# Designing a minibinder against a bacterial Mrr domain protein

How does a small helical protein cover a greasy surface that has arginines standing all around it? That was the problem posed by this site on a bacterial type IV restriction endonuclease Mrr domain-containing protein, where nonpolar side chains lay beside charged groups that are costly to bury without a partner.

The target sequence: MRGDEARVVAQFSAWLQDAGWQVSTEVDFCDVVATRGGQTLYAEAKGRTTSPGLDVDTMYGQLLRRMLPQVGEDVRYAVVVPQAARTHALRVPEAIRARLNVDVYVVSDEGSVEAVTSPHV

The starting minibinder, 66 residues long: QMSIADEIVALIRSFMAYKAENEELDKKTLEEFMKKARKLEKKAKKEDLKSVIRILMRELEELLNQ

Predicted structure:
């Protein structure tokens, strides 16, 4: 939590930049905002903590605050979690994540990024 | 005919629309959203669905306490 969130944000941001995204951090009350072409991504990130379930719930709540009422193909939301929080982040059912354009990204201790994306339904 | 997941998403979208249309949020309206969320939480049988509803309920509580 206390230093690890910065690591997770940095590693996720680098991964996005390698994929061609323009990345800003701590902008518009969001840990990560990224754009690529006509796409925009709003992401909340957490590092390793002793309470990954509560932290994940907080992350989803932060996304709810900024979600647009219309689900468009141009805007996506994400929670970015360390490996230890993967199961908690995926507890929100895929059917709900897909309808809300929410993706899950898992960042390992070594900085590898797993993308768990759902197509819009 | 709607699944519980459909009802949860519909409630979330209604809340998002309300927030988008209003710069100031009415306490009575927020309490109505909270009542709907509580009913869905009781109706949902699976813990993963209940957890999603609780996330919304926490956001509503935070707004009600501002």
């Amino acid at each position: 939590m206390r230093g690890d969130e910065a690591r997770v944000v940095a590693q996720f941001s680098a991964w996005l930049q390698d994929a061609g995204w323009q990345v800003s951090t701590e902008v518009d009350f969001c840990d990560v905002v990224a754009t690529r072409g006509g796409q925009t991504l709003y992401a909340e990130a957490k590092g390793r903590t002793t309470s990954p379930g509560l932290d994940v719930d907080t992350m989803y709540g932060q996304l709810l605050r900024r979600m647009l009422p219309q689900v468009g193909e141009d805007v996506r939301y994400a929670v970015v979690v360390p490996q230890a929080a993967r199961t908690h982040a995926l507890r929100v059912p895929e059917a709900i994540r897909a309808r809300l354009n929410v993706d899950v990204y898992v960042v390992s201790d070594e900085g590898s990024v797993e993308a768990v994306t759902s197509p819009h339904v | 005919q709607m699944s519980i997941a459909d009802e949860i998403v519909a409630l979330i979208r209604s809340f998002m629309a309300y927030k988008a249309e209003n710069e100031e949020l009415d306490k009575k309206t927020l309490e109505e959203f909270m009542k709907k969320a509580r009913k869905l939480e009781k109706k949902a049988k699976k813990e993963d669905l209940k957890s999603v509803i609780r996330i919304l309920m926490r956001e509503l509580e935070e707004l009600l306490n501002q």

Every structure and every effect on binding here was computed, not measured.

At the start, the binder's first helix ran from target Ile96 and Arg99, past Leu100 and Leu64, to the loop carrying Pro69. Its third helix stretched from target Arg91 to Arg65. A script chose the mutations and applied them to the best design so far, which I call the template.

1. With K19R in place, the target was predicted to be engaged about as well as by the template. Binder Lys19, in the first helix, had hydrogen-bonded to the backbone of target Leu64 and Arg65. Arginine kept only the bond to Arg65 and leaned against that residue, so added contact may have been offset by the nearby like charge.

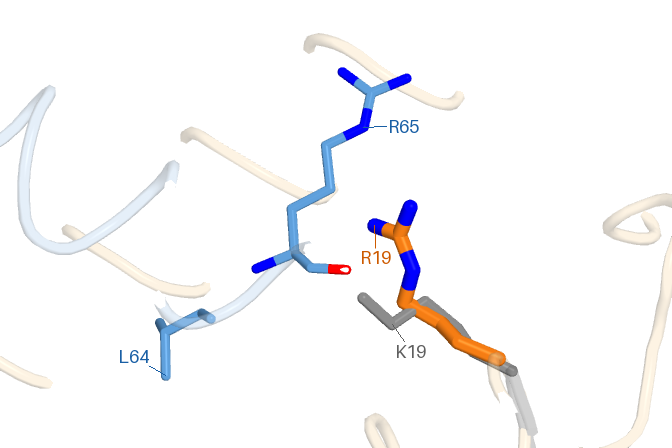
K19R beside target Leu64 and Arg65, with the old side chain gray, the new one orange and target residues blue. Here and below, any dashes link polar atoms that lie close in one sampled model; the text follows the consensus of the predictions, so the two can differ.

2. Mutant A20R roughly preserved the predicted binding. Binder Ala20, in the first helix, rested on target Pro69, and so did the arginine. The much longer side chain found no additional partner, and the template stayed as it was.

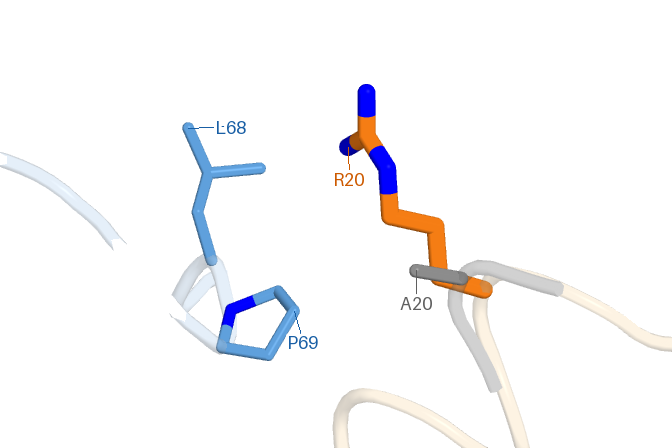
A20R with target Leu68 and Pro69.

3. After E62D, the binder showed about the same computed affinity as the template. Binder Glu62, in the third helix, formed a salt bridge with target Arg65, and aspartate kept it. Apparently a carboxylate one carbon shorter could still reach the flexible arginine.

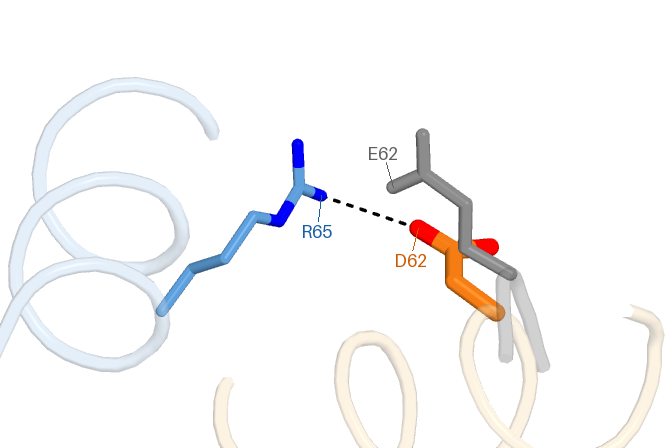
E62D with target Arg65.

4. The thing to know about L56K+E62A is that it weakened the modelled interaction. Alanine removed binder Glu62's salt bridge to target Arg65, and the bridge from binder Glu59 went too. Binder position 56 only grazed target Leu64, before and after. Lost charge pairing is a plausible cause, although the lysine could also have unsettled the binder's fold.

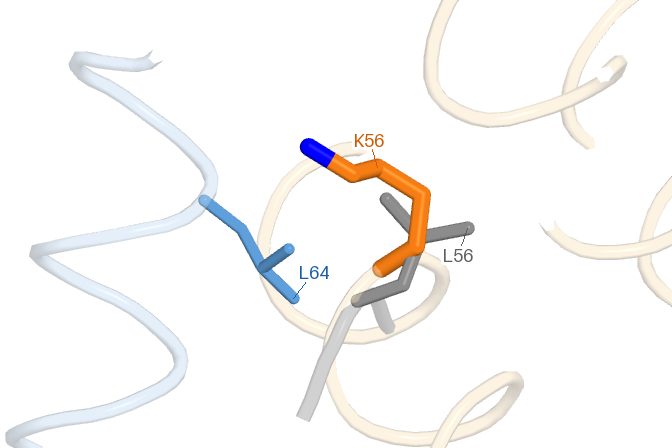
L56K with target Leu64.

5. For K19R+S51A, the predicted effect on binding was neutral. Binder Arg19 again gave up the backbone bond to target Leu64 and settled against Arg65. In the third helix, binder Ser51 had just brushed target Arg91, and alanine made no lasting contact, so there was probably little to lose.

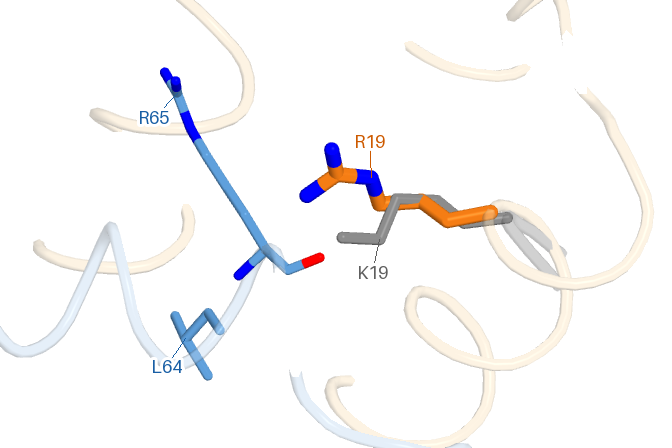
K19R with target Leu64 and Arg65.

6. With R13L in place, the target was predicted to be engaged far worse than by the template. Binder Arg13, in the first helix, had donated a hydrogen bond to the backbone of target Arg99, which a leucine side chain cannot do. The mutant could not be placed reliably on the target, so its contacts offered no explanation.

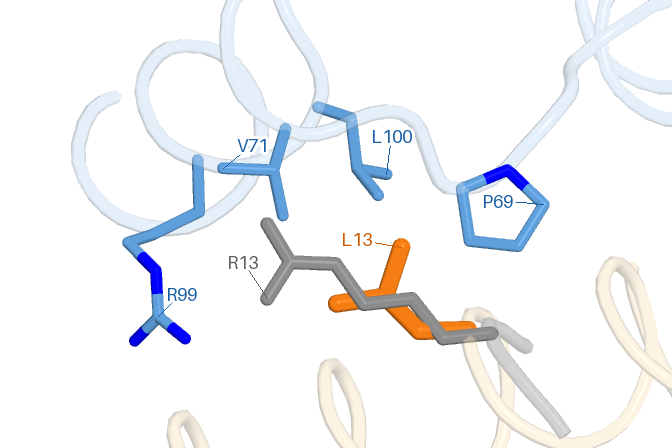
R13L with target Pro69, Val71, Arg99 and Leu100.

7. Mutant V9M diminished the computed binding. Binder Val9 sat against target Ile96 and Arg99, and methionine reached Leu100 as well. But binder Ile8 came away from target Ile96, and binder Ile12 from target Leu64. The longer side chain may have gained its contact by displacing its neighbours along the first helix.

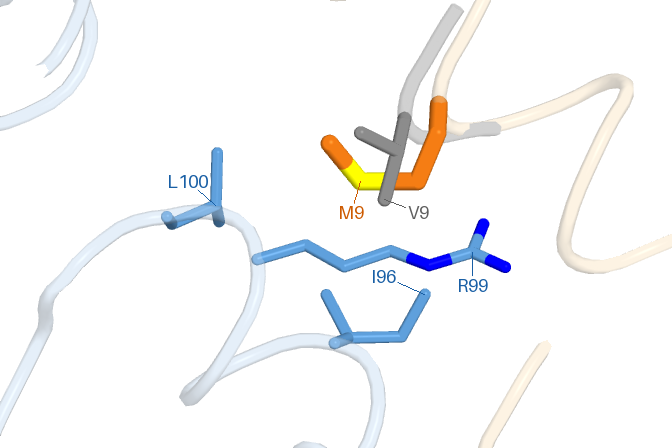
V9M with target Ile96, Arg99 and Leu100.

8. After S51L, the binder showed a predicted gain in affinity over the template. Where serine had hardly reached target Arg91, leucine lay against it, plausibly using the hydrocarbon stretch of the arginine as a nonpolar surface. Binder Leu49 also met target Ile96, while binder Ala5 slipped off it. This design became the template.

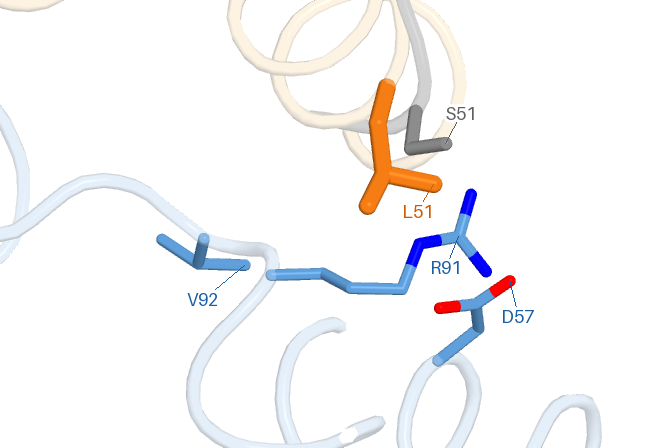
S51L with target Asp57, Arg91 and Val92.

9. The thing to know about V9Q is that it weakened the predicted interaction. In the new template, binder Val9 touched target Ile96, Arg99 and Leu100. Glutamine kept only Arg99, adding a hydrogen bond to its backbone. That bond seemingly did not repay the lost nonpolar contact, and together with the methionine result this suggested a space suited to a compact hydrophobic residue.

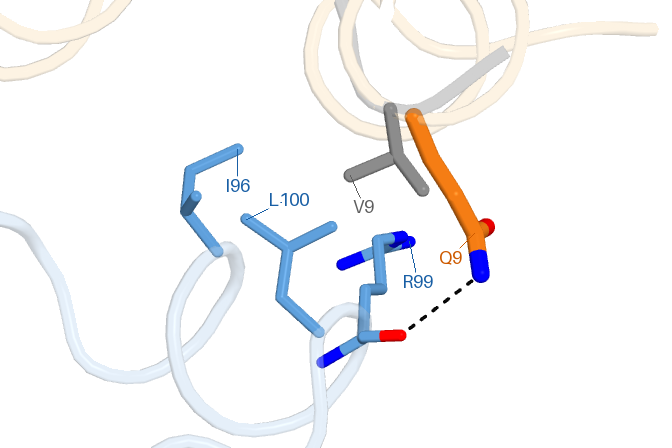
V9Q with target Ile96, Arg99 and Leu100.

10. For A5V+D48Q, the computed effect on binding was favorable. At binder position 5, valine turned a glancing approach to target Ile96 into real packing. At binder position 48, glutamine kept target Pro93 and added Arg91. Binder Lys19 also gained a backbone bond to target Met67. Either mutation could have been responsible, and both were carried forward.

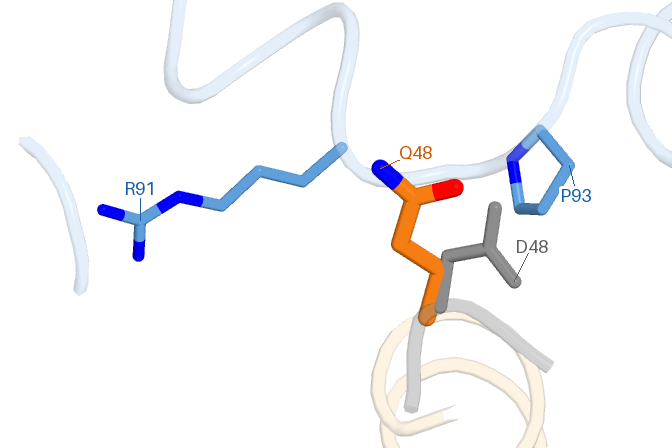
D48Q with target Arg91 and Pro93.

11. With Q48F+E59K in place, modelled engagement was far worse than the template's. Binder Gln48 had rested on target Arg91 and Pro93, while binder Glu59 touched target Gly61 and paired with Arg65. No trustworthy arrangement emerged for the mutant. A lysine facing that arginine could well have been repelled, but the bulky phenylalanine could not be ruled out.

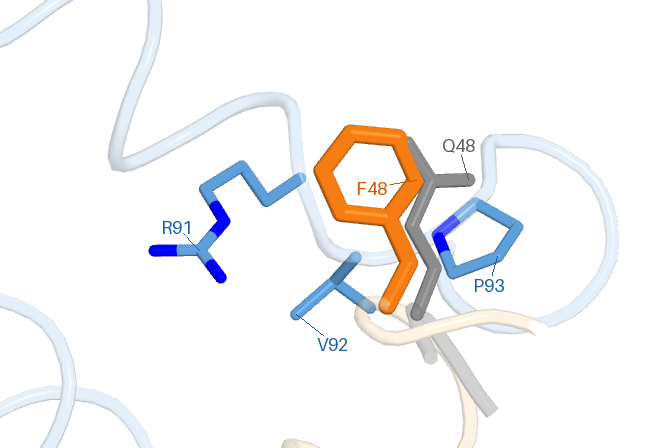
Q48F with target Arg91, Val92 and Pro93.

12. Mutant I8V+E59L left predicted binding about where it was. Binder Val8 still reached target Ile96, as isoleucine had. Binder Leu59 exchanged the contact with target Gly61 and the salt bridge for packing against target Leu64 and Arg65. Nonpolar contact could apparently stand in for that charge pair, though neither mutation was kept.

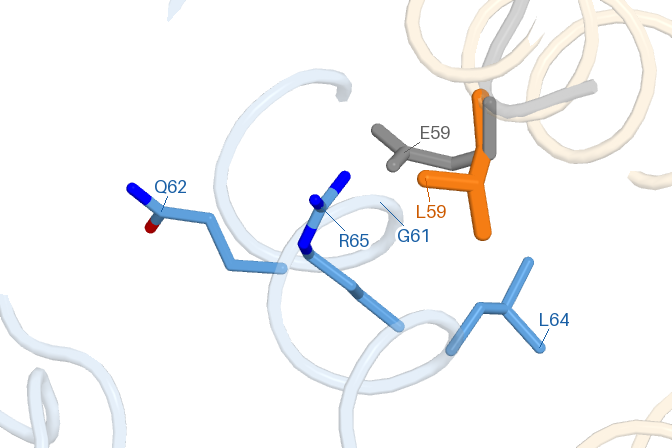
E59L with target Gly61, Gln62, Leu64 and Arg65.

13. After Q48M+E59L, expected affinity was on a par with the template. Methionine covered target Arg91 and Pro93 just as glutamine had, and leucine again lay against target Leu64 and Arg65. This time binder Glu62 lost its bridge to target Arg65 too, which suggested that those bridges were dispensable when packing took their place.

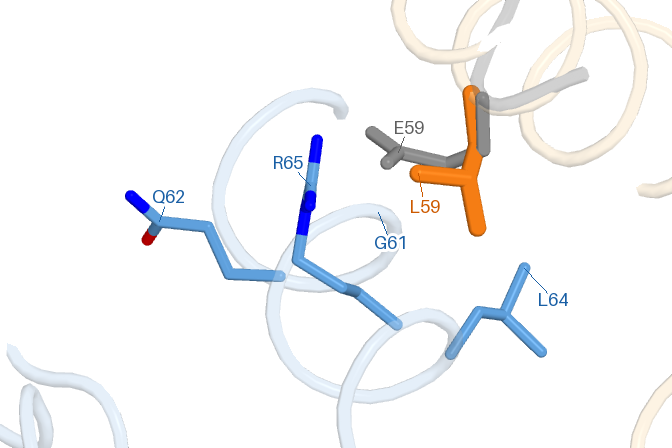
E59L among target Gly61, Gln62, Leu64 and Arg65.

14. The thing to know about R13L, repeated on the current template, is that it greatly weakened the modelled interaction. Leucine lost the backbone bond to target Arg99 and scarcely reached target Leu100, while binder Ile12 left target Leu64. Removing a positive charge near target Arg99 evidently did not compensate for leaving this position almost without a partner.

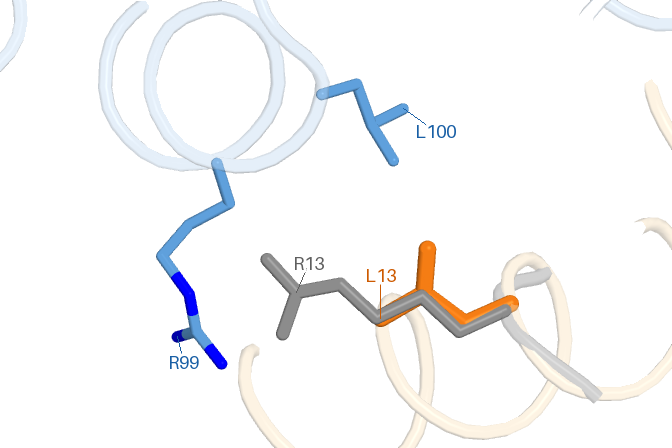
R13L with target Arg99 and Leu100.

15. For A20T+E59A, the predicted effect on binding was unfavorable. Threonine kept binder position 20 on target Pro69. Binder Ala59 touched target Arg65 but offered neither glutamate's charge nor leucine's reach, and binder Ile12 and Lys19 both lost their hold on target Leu64. That may explain the decline, although the threonine was never tested alone.

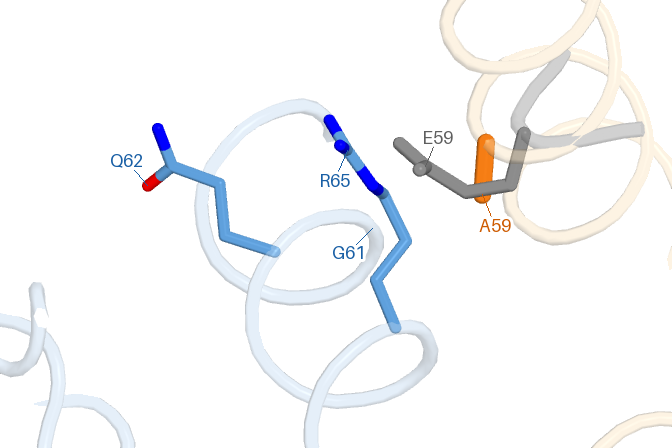
E59A with target Gly61, Gln62 and Arg65.

16. With M16V+L49N in place, the target was predicted to be engaged better than by the template. Valine kept methionine's contacts with target Met67, Leu68 and Pro69, whereas asparagine largely gave up leucine's contact with target Ile96. Binder Lys19 came to rest against target Arg65 but lost its bond to Met67. These contacts did not readily explain the gain. Both mutations entered the template.

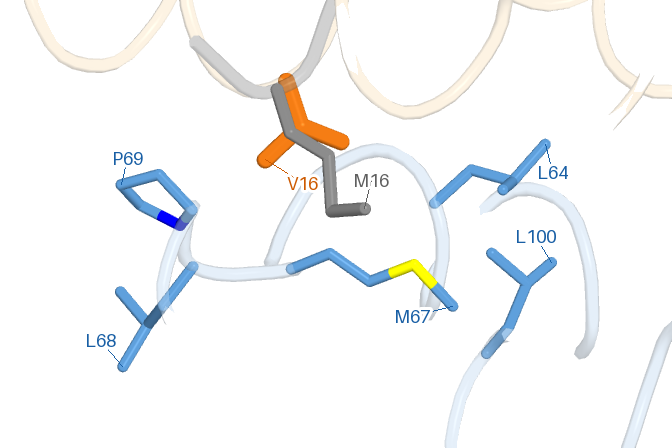
M16V with target Leu64, Met67, Leu68, Pro69 and Leu100.

17. Mutant K19Y+V52I roughly preserved the computed binding. Tyrosine stayed against target Arg65 without lysine's backbone bonds, and isoleucine matched valine on target Val92 and Ile96. The binder's third helix gained contacts with target Asp57 and Arg65 while its first helix lost some with Leu64, Leu68 and Pro69, perhaps an even trade.

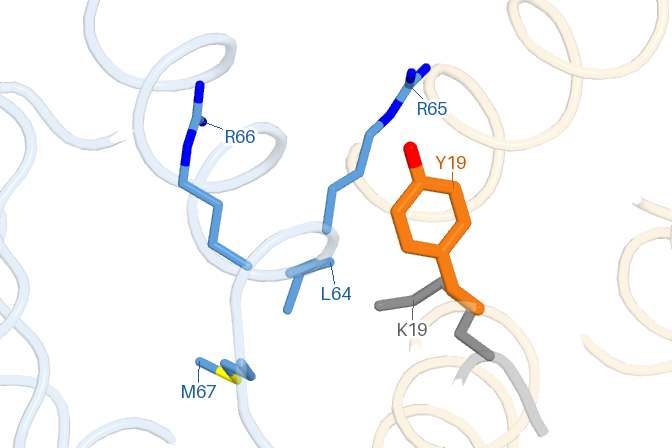
K19Y with target Leu64, Arg65, Arg66 and Met67.

18. After R13M+E62V, predicted affinity was about level with the template. Binder Met13 gave up target Val71 and the backbone bond to Arg99, but lay against target Pro69 and Leu100. Valine dropped binder Glu62's salt bridge to target Arg65. So the arginine's hydrogen bond was not essential here, possibly because slender methionine found packing that branched leucine had missed.

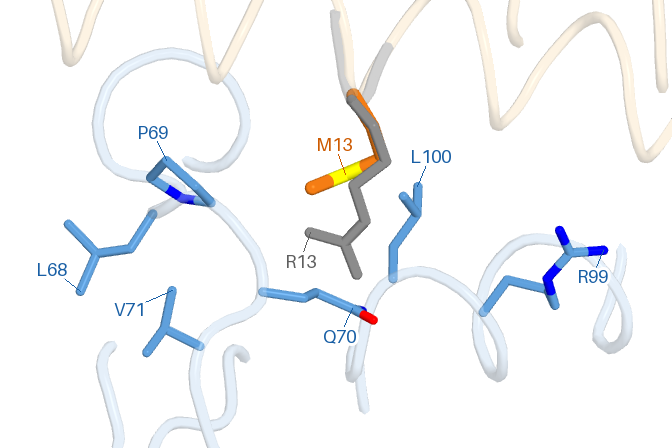
R13M with target Pro69, Val71, Arg99, Leu100 and their neighbours.

19. The thing to know about Q48G+L51I is that it left the modelled interaction much the same. Glycine all but withdrew from target Arg91 and Pro93, while isoleucine maintained leucine's contact with Arg91. This hinted that the side chain of binder Gln48 contributed little, and the template was unchanged.

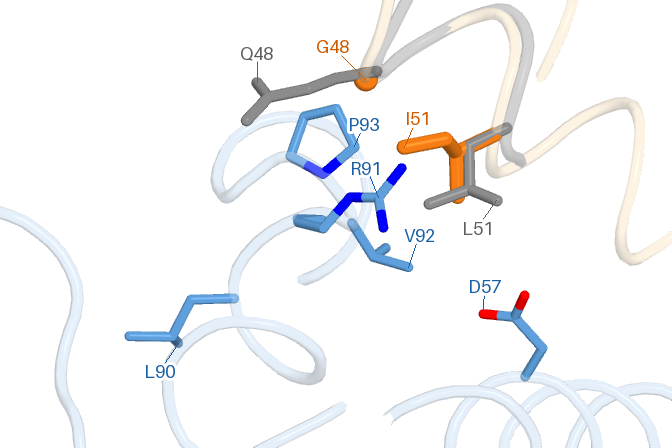
L51I and Q48G with target Asp57, Leu90, Arg91, Val92 and Pro93.

The best design overall was design 16, which carried A5V+M16V+D48Q+L49N+S51L. It was predicted to bind far better than the starting minibinder, and its interface was modelled with confidence.

Its sequence: QMSIVDEIVALIRSFVAYKAENEELDKKTLEEFMKKARKLEKKAKKEQNKLVIRILMRELEELLNQ

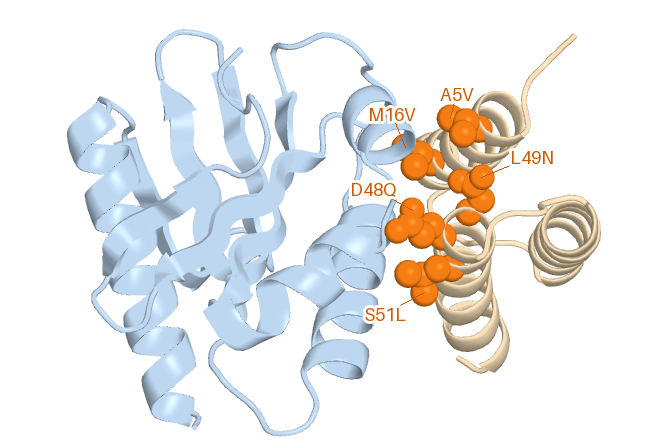
The whole final complex, with the target pale blue, the binder pale orange and side chains that differ from the start as orange spheres.

So what did this target want from a binder? Along the first helix, the predictions favored aliphatic side chains: binder Val5, Ile8, Val9 and Ile12 over target Ile96, Arg99, Leu100 and Leu64, and binder Val16 on the target loop from Met67 to Pro69. Binder Asp6, never varied, paired with target Arg99. Binder position 13 appeared to need a long side chain that found a partner, either arginine bonding to the target backbone or methionine making nonpolar contact. Binder positions 19 and 20 were more permissive.

Along the third helix, the predictions favored leucine or isoleucine at binder position 51 against target Arg91, with binder Val52 and Ile55 continuing the nonpolar face. Opposite target Arg65, glutamate or leucine served at binder position 59, while the acid at position 62 seemed replaceable. The predictions argued against longer side chains at binder position 9 and leucine at 13 and, less certainly because these came in pairs, against lysine at 56 and lysine or alanine at 59.